How do you grip a protein surface that mixes aromatic rings with amides and positive charges? The rings offer nonpolar area to bury, but any polar group covered along with them needs a partner to replace the water it loses. That is the problem posed by this site on deoxyribonuclease I from Enterococcus. None of the binders here has been made or tested; structures and binding effects alike are predictions.

The target sequence: MQERTIKEIYQRLLFHQGPSGWWPANSKVEILLGAILVQNTNWQNAARSLENLKVATDFTPKRLCQLSQGEIRDLIRPSGFYQNKSRGIKELLVFLDNWDFNYGKIADYYGENLRKVLLQLHGIGEETADVLLLYVFDQVVFVADTYARRLFANLGMNSQTYRQLANQIDLVEFTLTEAQDFHGQIDEFGKEWLRGKDRFGESFLADILLIGKKEDHE

The starting minibinder, 70 residues long: SPFDLYYLNFHFLGIDPDDPDKLAVQFDYEDEDGDEKVVQLTVPNDNGGGEELTEEQEDEAQRKFEEAIQ

Here is the predicted structure of the unmutated complex.
């Protein structure tokens, strides 16, 4: 067993898998829309909805904010759950429009309260809120998604819930780029080794003993 | 992650032809072995759901899907 910190686990993921390239988008507007659209479905469906939105609005804040919820709903049908997703998208767009889509000012104003504010939007759960913090608001945060919970459970953590894992992981030594890549690395690792039947013991992380984890809990 | 997939496709099929008090939906999904599967479910048609599902009917459909695939 080789003792490794969280940062060293990231470095091993990067070495074996190469850069993840996450989030594959041309703008933060595309990312924030995609984060909602992909909930409970696949990237191909989210991409079809994004293309419809791009044709209708060119992803400009003005044109996006002119769409009614019903118009958004009709454009995003490929993603499924389009009543909930259209309400969530509309609420997020209204919130951003109040700040002229100035993500830096939003982050500076709310500080540590930004996550709570995002969670109050319809259809925005803990995972989506942390994705928005990480990729749109440029905050170094850990996304404790299902693959992350499975990975760290195999590394010996009690990580059955989003909050349990999130409270134990601290990315203090990560840059923003590394934190974003770490999220993508975990997804790629999970798809190969942790989807369906657990194959962790066959993976390149099977010989790792995690050390230096955060011990404070909420 | 937002990329943890519960379904490959979601289809609203309309009013159940055998029970007008139900709306039918279909989920295409990928099981643990990577095999594509289909499950069809119904939700109550108690909000005048002829053309579109409501948010509440979507939530019910998701809950039933999760129960069906465990």
């Amino acid at each position: 067993m080789q003792e490794r910190t969280i940062k060293e686990i990231y470095q091993r993921l990067l070495f074996h898998q190469g850069p993840s390239g996450w989030w594959p988008a041309n703008s933060k507007v595309e990312i924030l829309l995609g984060a909602i659209l992909v909930q409970n479905t696949n990237w191909q469906n989210a991409a079809r909805s994004l293309e419809n939105l791009k044709v209708a609005t060119d992803f400009t804040p003005k044109r996006l904010c002119q769409l009614s919820q019903g118009e958004i709903r009709d454009l995003i049908r490929p993603s499924g759950f389009y009543q909930n997703k259209s309400r969530g998208i509309k609420e997020l767009l209204v919130f951003l429009d109040n700040w002229d889509f100035n993500y830096g000012k939003i982050a500076d104003y709310y500080g540590e309260n930004l996550r709570k504010v995002l969670l109050q939007l319809h259809g925005i759960g803990e995972e989506t809120a942390d994705v928005l913090l990480l990729y749109v608001f440029d905050q170094v945060v850990f996304v404790a998604d299902t693959y992350a919970r499975r990975l760290f459970a195999n590394l010996g953590m009690n990580s059955q819930t989003y909050r349990q894992l999130a409270n134990q992981i601290d990315l203090v030594e990560f840059t923003l780029t590394e934190a974003q890549d770490f999220h993508g690395q975990i997804d790629e690792f999970g798809k190969e080794w942790l989807r369906g039947k657990d194959r962790f013991g066959e993976s390149f992380l099977a010989d790792i003993l995690l050390i230096g984890k955060k011990e404070d809990h909420e | 992650s937002p990329f943890d997939l519960y379904y490959l496709n979601f289809h609203f099929l309309g009013i159940d032809p055998d029970d007008p008090d139900k709306l039918a939906v279909q989920f295409d999904y990928e099981d643990e072995d990577g095999d594509e599967k289909v499950v069809q479910l119904t939700v109550p048609n108690d909000n005048g759901g002829g053309e579109e599902l409501t948010e509440e009917q979507e939530d019910e459909a998701q809950r039933k899907f999760e129960e069906a695939i465990q």

The binder meets the target through its N-terminal loop, two strands, and a helix with the loop leading into it. Each variant edits the working design, meaning the best binder so far.

What does F10I+E30I do to target engagement? It probably weakens it greatly. Binder F10 lies against target G80 and F81, while E30, on the second strand, forms a salt bridge with target R195. Isoleucine cannot pair with a charge, which may matter, but the variant has no reliable bound structure to inspect.

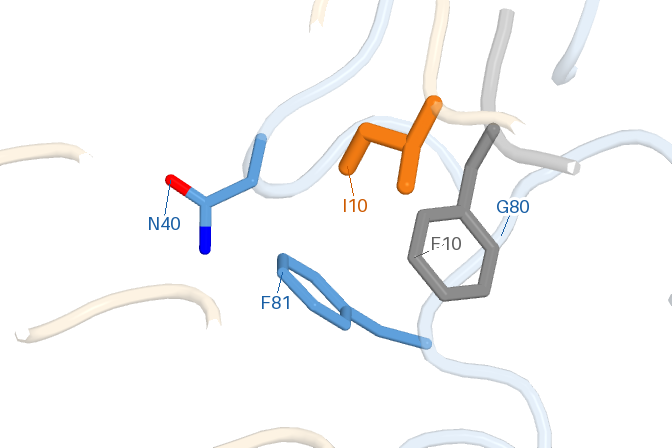
F10I near target N40, G80 and F81, with the old side chain gray, the new one orange and target residues blue. Only one of the repeated predictions is pictured each time, with dashes for its possible hydrogen bonds; the description keeps to bonds found in a majority of the models.

How does L8N+D59H rate as a change to binding? Harmful, most likely. The backbone of L8, on the binder's first strand, hydrogen-bonds to target N42 and N45, and helix residue D59 bonds to target N84. The variant cannot be placed with confidence, and either edit could be responsible.

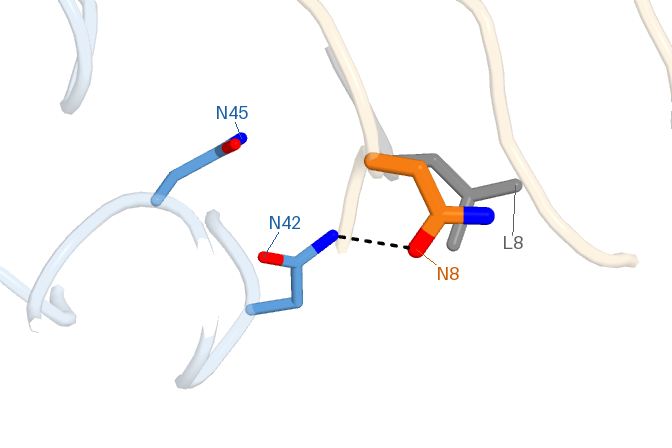
L8N beside target N42 and N45.

Would switching to P2H+E55D improve our binder? No, a large setback is predicted. Binder P2 rests on target V38, and E55 reaches from the helix to pair with target R87. Aspartate keeps the charge but is one carbon shorter, so it may fall short. With no dependable pose, that remains a guess.

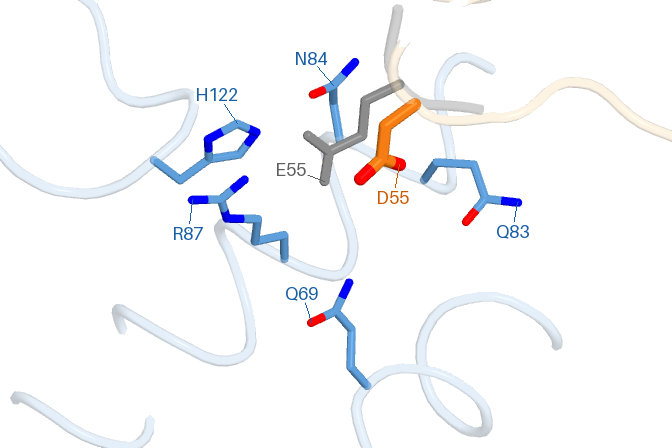
E55D among target Q83, N84, R87 and H122.

Would F3I+E58T bind less well than the working design? Yes, far less well, in the prediction. Binder F3 touches target V38, while E58 hydrogen-bonds to the target backbone from Y82 to N84. Threonine probably cannot span that stretch, though the lost ring could matter too. No convincing complex emerges.

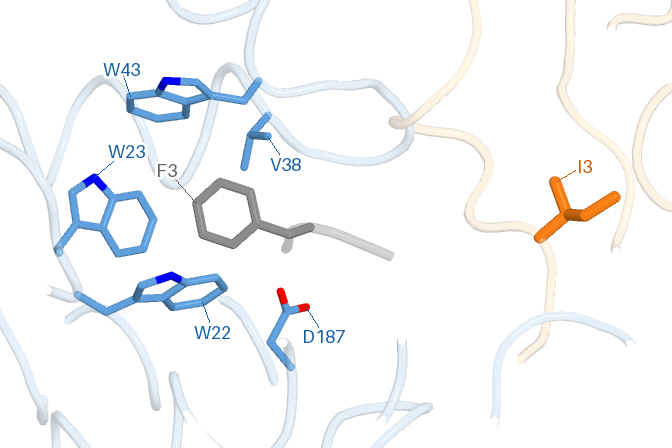
F3I, overlaid on the earlier pose, near target W22, W23, V38 and W43.

What should we expect from D59S+Q62L? Probably stronger engagement, and this becomes the working design. On the binder helix, serine keeps the hydrogen bond to target N84, while leucine touches target N40 as well as F81. A nonpolar side chain plausibly suits that ring better than glutamine. The binder also shifts: its N9 and E55 gain bonds to target N45 and H122, while its D4 and Y7 lose bonds to target T146 and N40.

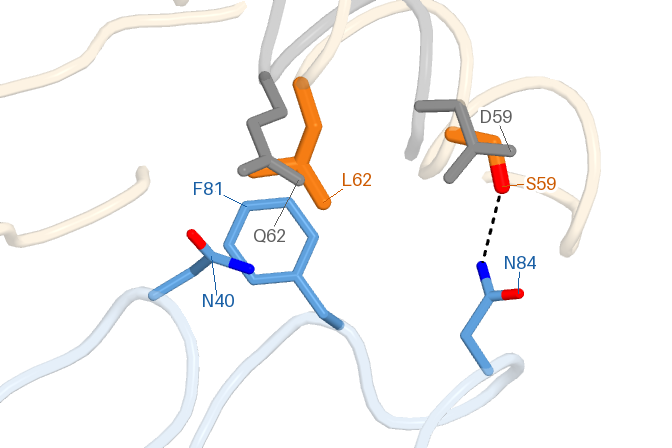
D59S+Q62L with target N40, F81 and N84.

How should we rate L8V+T54S? Neutral for binding, most likely, so it is not kept. Valine preserves leucine's contact with target N40 and adds a backbone hydrogen bond to target N42. Binder loop position 54 only grazes target Q83 either way. Both edits conserve side-chain character, which fits the result.

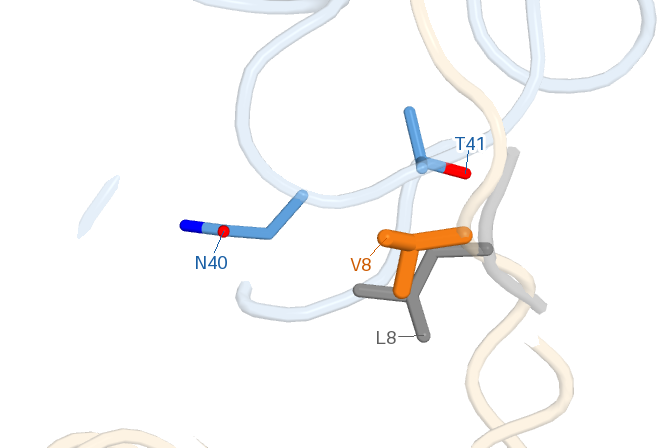
L8V beside target N40 and T41.

Would trading the working design for D4Y+F10L be an improvement? No, it is a predicted setback. In the binder's opening loop, tyrosine settles against target W43, which aspartate hardly reached, and leucine at 10 still meets target F81. Binder E55 loses its bond to target H122, but other contacts form, leaving no clear explanation.

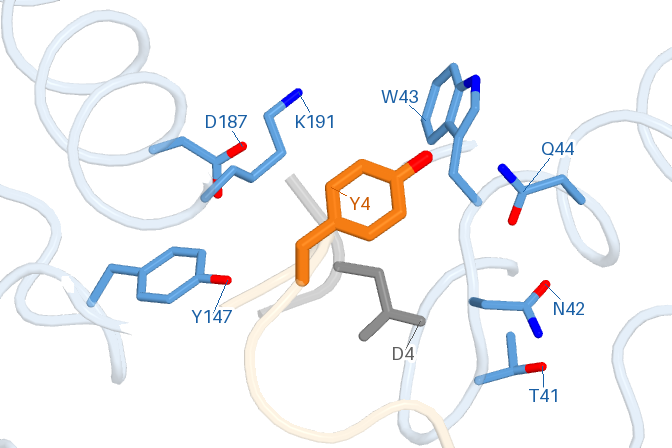
D4Y near target N42, W43, Y147 and D187.

Would S1D+F10D loosen the binder's hold? Yes, it is expected to bind much less well, and no reliable pose is found. Binder S1 only brushes target V38, whereas F10 lies on target F81. Putting a carboxylate against that ring may cost water contacts without offering anything in return.

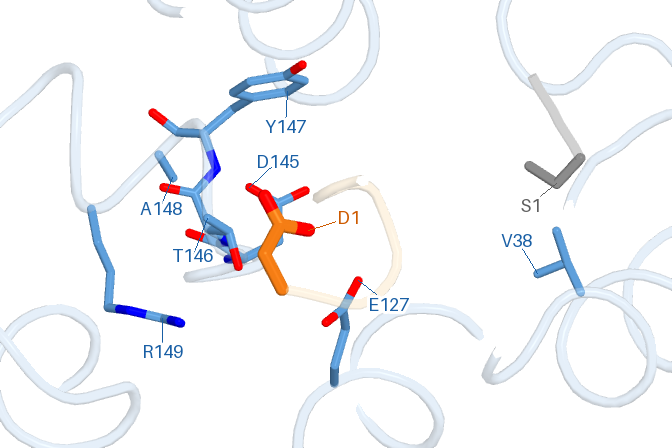
S1D, overlaid on the earlier pose, near target V38, E127 and D145.

How does S1I+S59K affect engagement? It probably weakens it. Isoleucine at the binder's tip finds no lasting partner, and lysine leans on target N84 where serine made a hydrogen bond. The binder moves, and its E55 lets go of target H122. Those lost bonds may explain the decline.

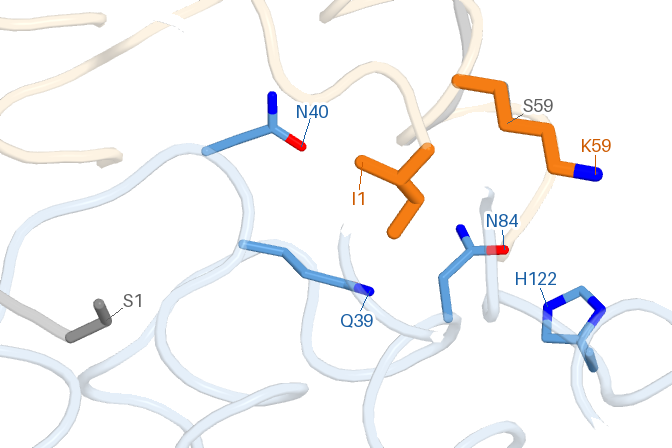
S1I+S59K with target Q39, N40, N84 and H122, the old binder overlaid on the new pose.

What is the verdict on L5P+Y6F? Beneficial for binding, most likely, and both loop edits are carried forward. Proline keeps leucine's contact with target Y147 but gives up target D187. Where tyrosine only skimmed target T41, phenylalanine lies against target T146 and R150. Proline may stiffen the loop, and a ring without a hydroxyl is easier to bury, but their contributions cannot be separated.

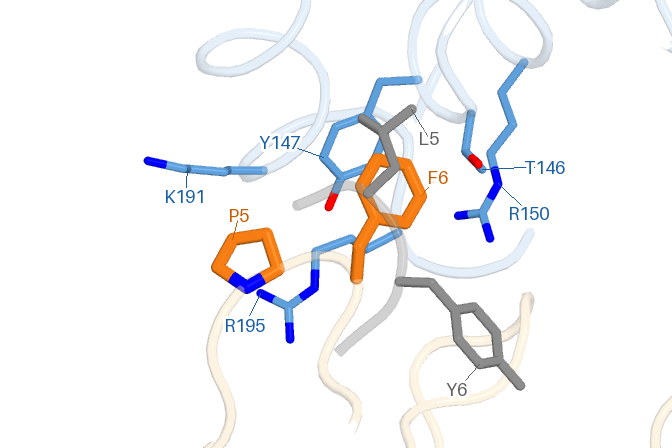
L5P+Y6F with target T146, Y147 and R150, the old binder overlaid on the new pose.

Would adopting D4P+N9L give us a better binder? No, the computed setback is large. Proline gains contacts with target T146 and R150, but leucine cannot make the hydrogen bond that binder N9 offers target N45. Binder P5 also leaves target Y147, and binder L8 loses its backbone bonds to target N42, suggesting the whole segment sits less comfortably.

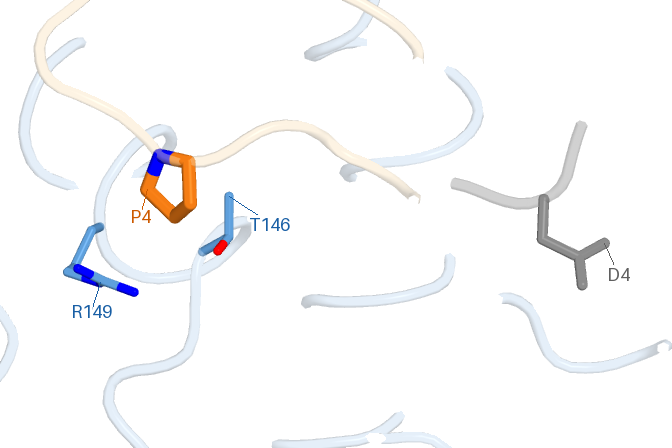
D4P near target T146 and R149, the old binder overlaid on the new pose.

Would F6Y+L62P bind more weakly than the working design? Yes, much more weakly, by prediction. With its hydroxyl restored, the binder's ring leaves target T146 and R150 and scarcely reaches target N42. Proline at 62 keeps target F81 but loses target N40, and, lacking a backbone NH, may disturb the helix.

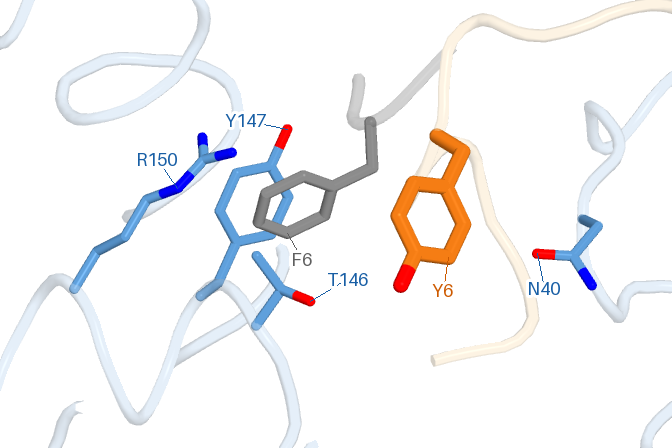
F6Y with target N40, T146, Y147 and R150.

What happens to engagement with E55K+E58F? It probably falls sharply, with no trustworthy pose remaining. Lysine puts a positive charge where binder E55 paired with target R87, and phenylalanine cannot accept the hydrogen bonds that tied binder E58 to the target backbone. Either could undo the helix's attachment.

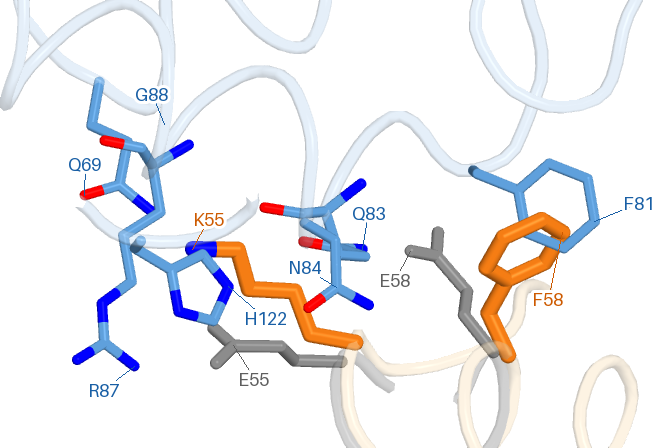
E55K+E58F, overlaid on the earlier pose, with target F81, Q83, N84 and R87.

How does E32R+L62P measure up? Very harmful to binding, most likely. Binder loop residue 32 moves its backbone hydrogen bond from target G196 to K197. Proline again loses target N40, and binder L8 gives up contacts with target N40 and N42. A strained helix is a reasonable suspect, though proline is not tested alone.

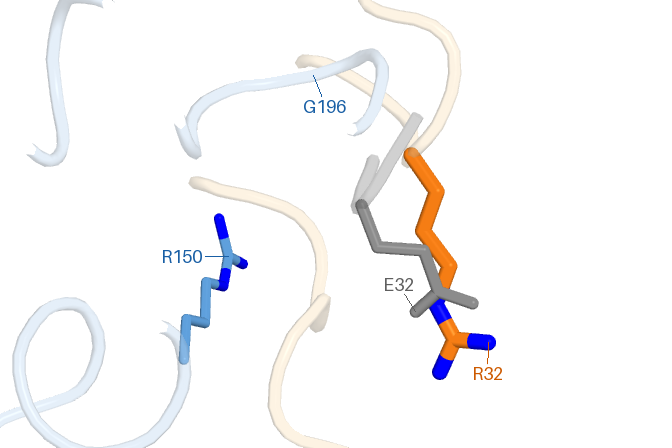
E32R near target R150 and G196.

Would moving to F10S+E32R improve the binder? Yes, an improvement is predicted, and it becomes the working design. Serine still touches target F81, so position 10 apparently needs no ring. Arginine loses the backbone bond to target G196 and sits near target R150, a like charge. These contacts do not explain the gain.

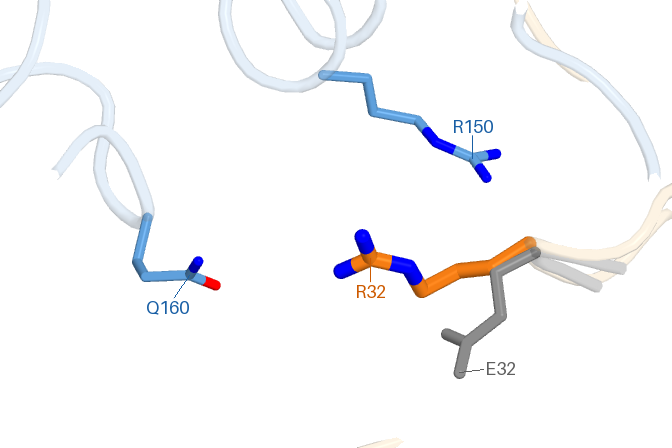
E32R near target R150 and Q160.

Would E52R+L53G hold the target less well? Yes, far less well, as modelled. Binder E52, in the loop before the helix, pairs with target R77 and hydrogen-bonds to target Y82 and Q83. Arginine finds target D74 but faces the target's positive R73 and R77, and the binder shifts. Glycine keeps the backbone bond to target Q83, although its flexibility may compound the repulsion's cost.

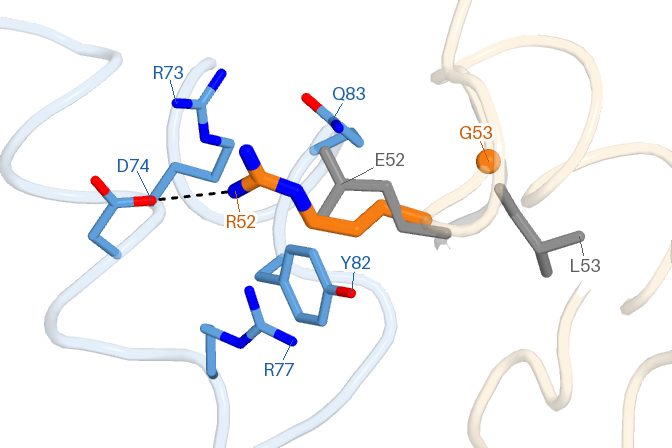
E52R+L53G among target R73, D74, R77, Y82 and Q83.

What does P5Y+E30Q mean for engagement? Probably a much weaker hold. Binder P5 nestles against target T146 and Y147, and binder E30 pairs with target R195. Neither replacement keeps a stable contact, and the pose changes. Tyrosine may alter the loop's shape, while glutamine has glutamate's reach without its charge.

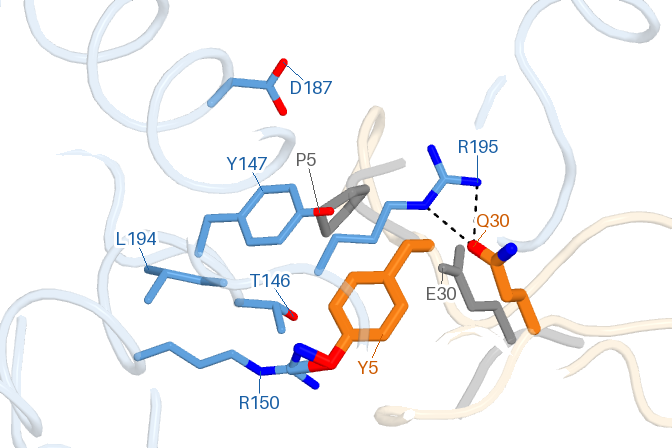
P5Y+E30Q with target T146, Y147, R150 and R195.

The best design overall carries L5P+Y6F+F10S+E32R+D59S+Q62L. It is predicted to bind far better than the start, with a confidently modelled interface.

Its sequence: SPFDPFYLNSHFLGIDPDDPDKLAVQFDYEDRDGDEKVVQLTVPNDNGGGEELTEEQESEALRKFEEAIQ

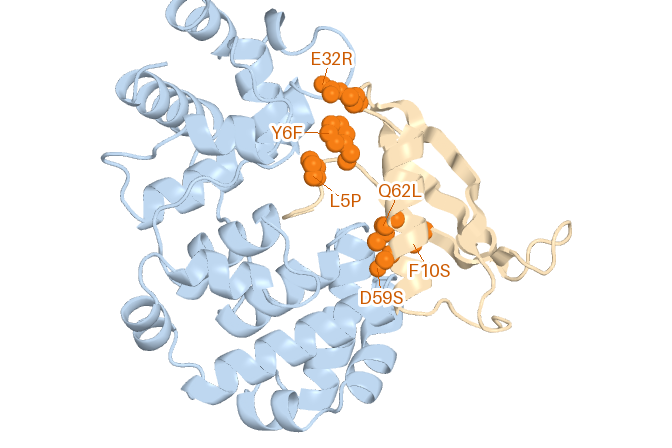
The final complex, with the target pale blue, the binder pale orange and side chains that differ from the start as orange spheres.

So what does this target want? Because the edits come in pairs, each preference is an inference. The predictions favor glutamates at binder positions 30, 52 and 55, facing target R195, R77 and R87 respectively, and another at 58 to hydrogen-bond with the target backbone from Y82 to N84.

They also favor a largely nonpolar opening loop. Binder P2 and F3 cover the patch around target W22, W23, V38 and W43, while proline at 5 and phenylalanine at 6 cover target T146, Y147 and R150. On the first strand, leucine or valine serves at 8, whose backbone bonds to target N42, and asparagine at 9 partners target N45. Around target F81, the favored set is binder F27, leucine at 62 and serine at 10, the last adopted together with arginine at 32. Serine is also the choice at 59, though it makes no direct contact in the final model.

The predictions argue against shortening, neutralizing or reversing those four glutamates, against proline in the helix at 62, and against a negative charge facing target F81. They also caution against chasing new contacts for their own sake, since several variants gain one, disturb existing hydrogen bonds and come out worse.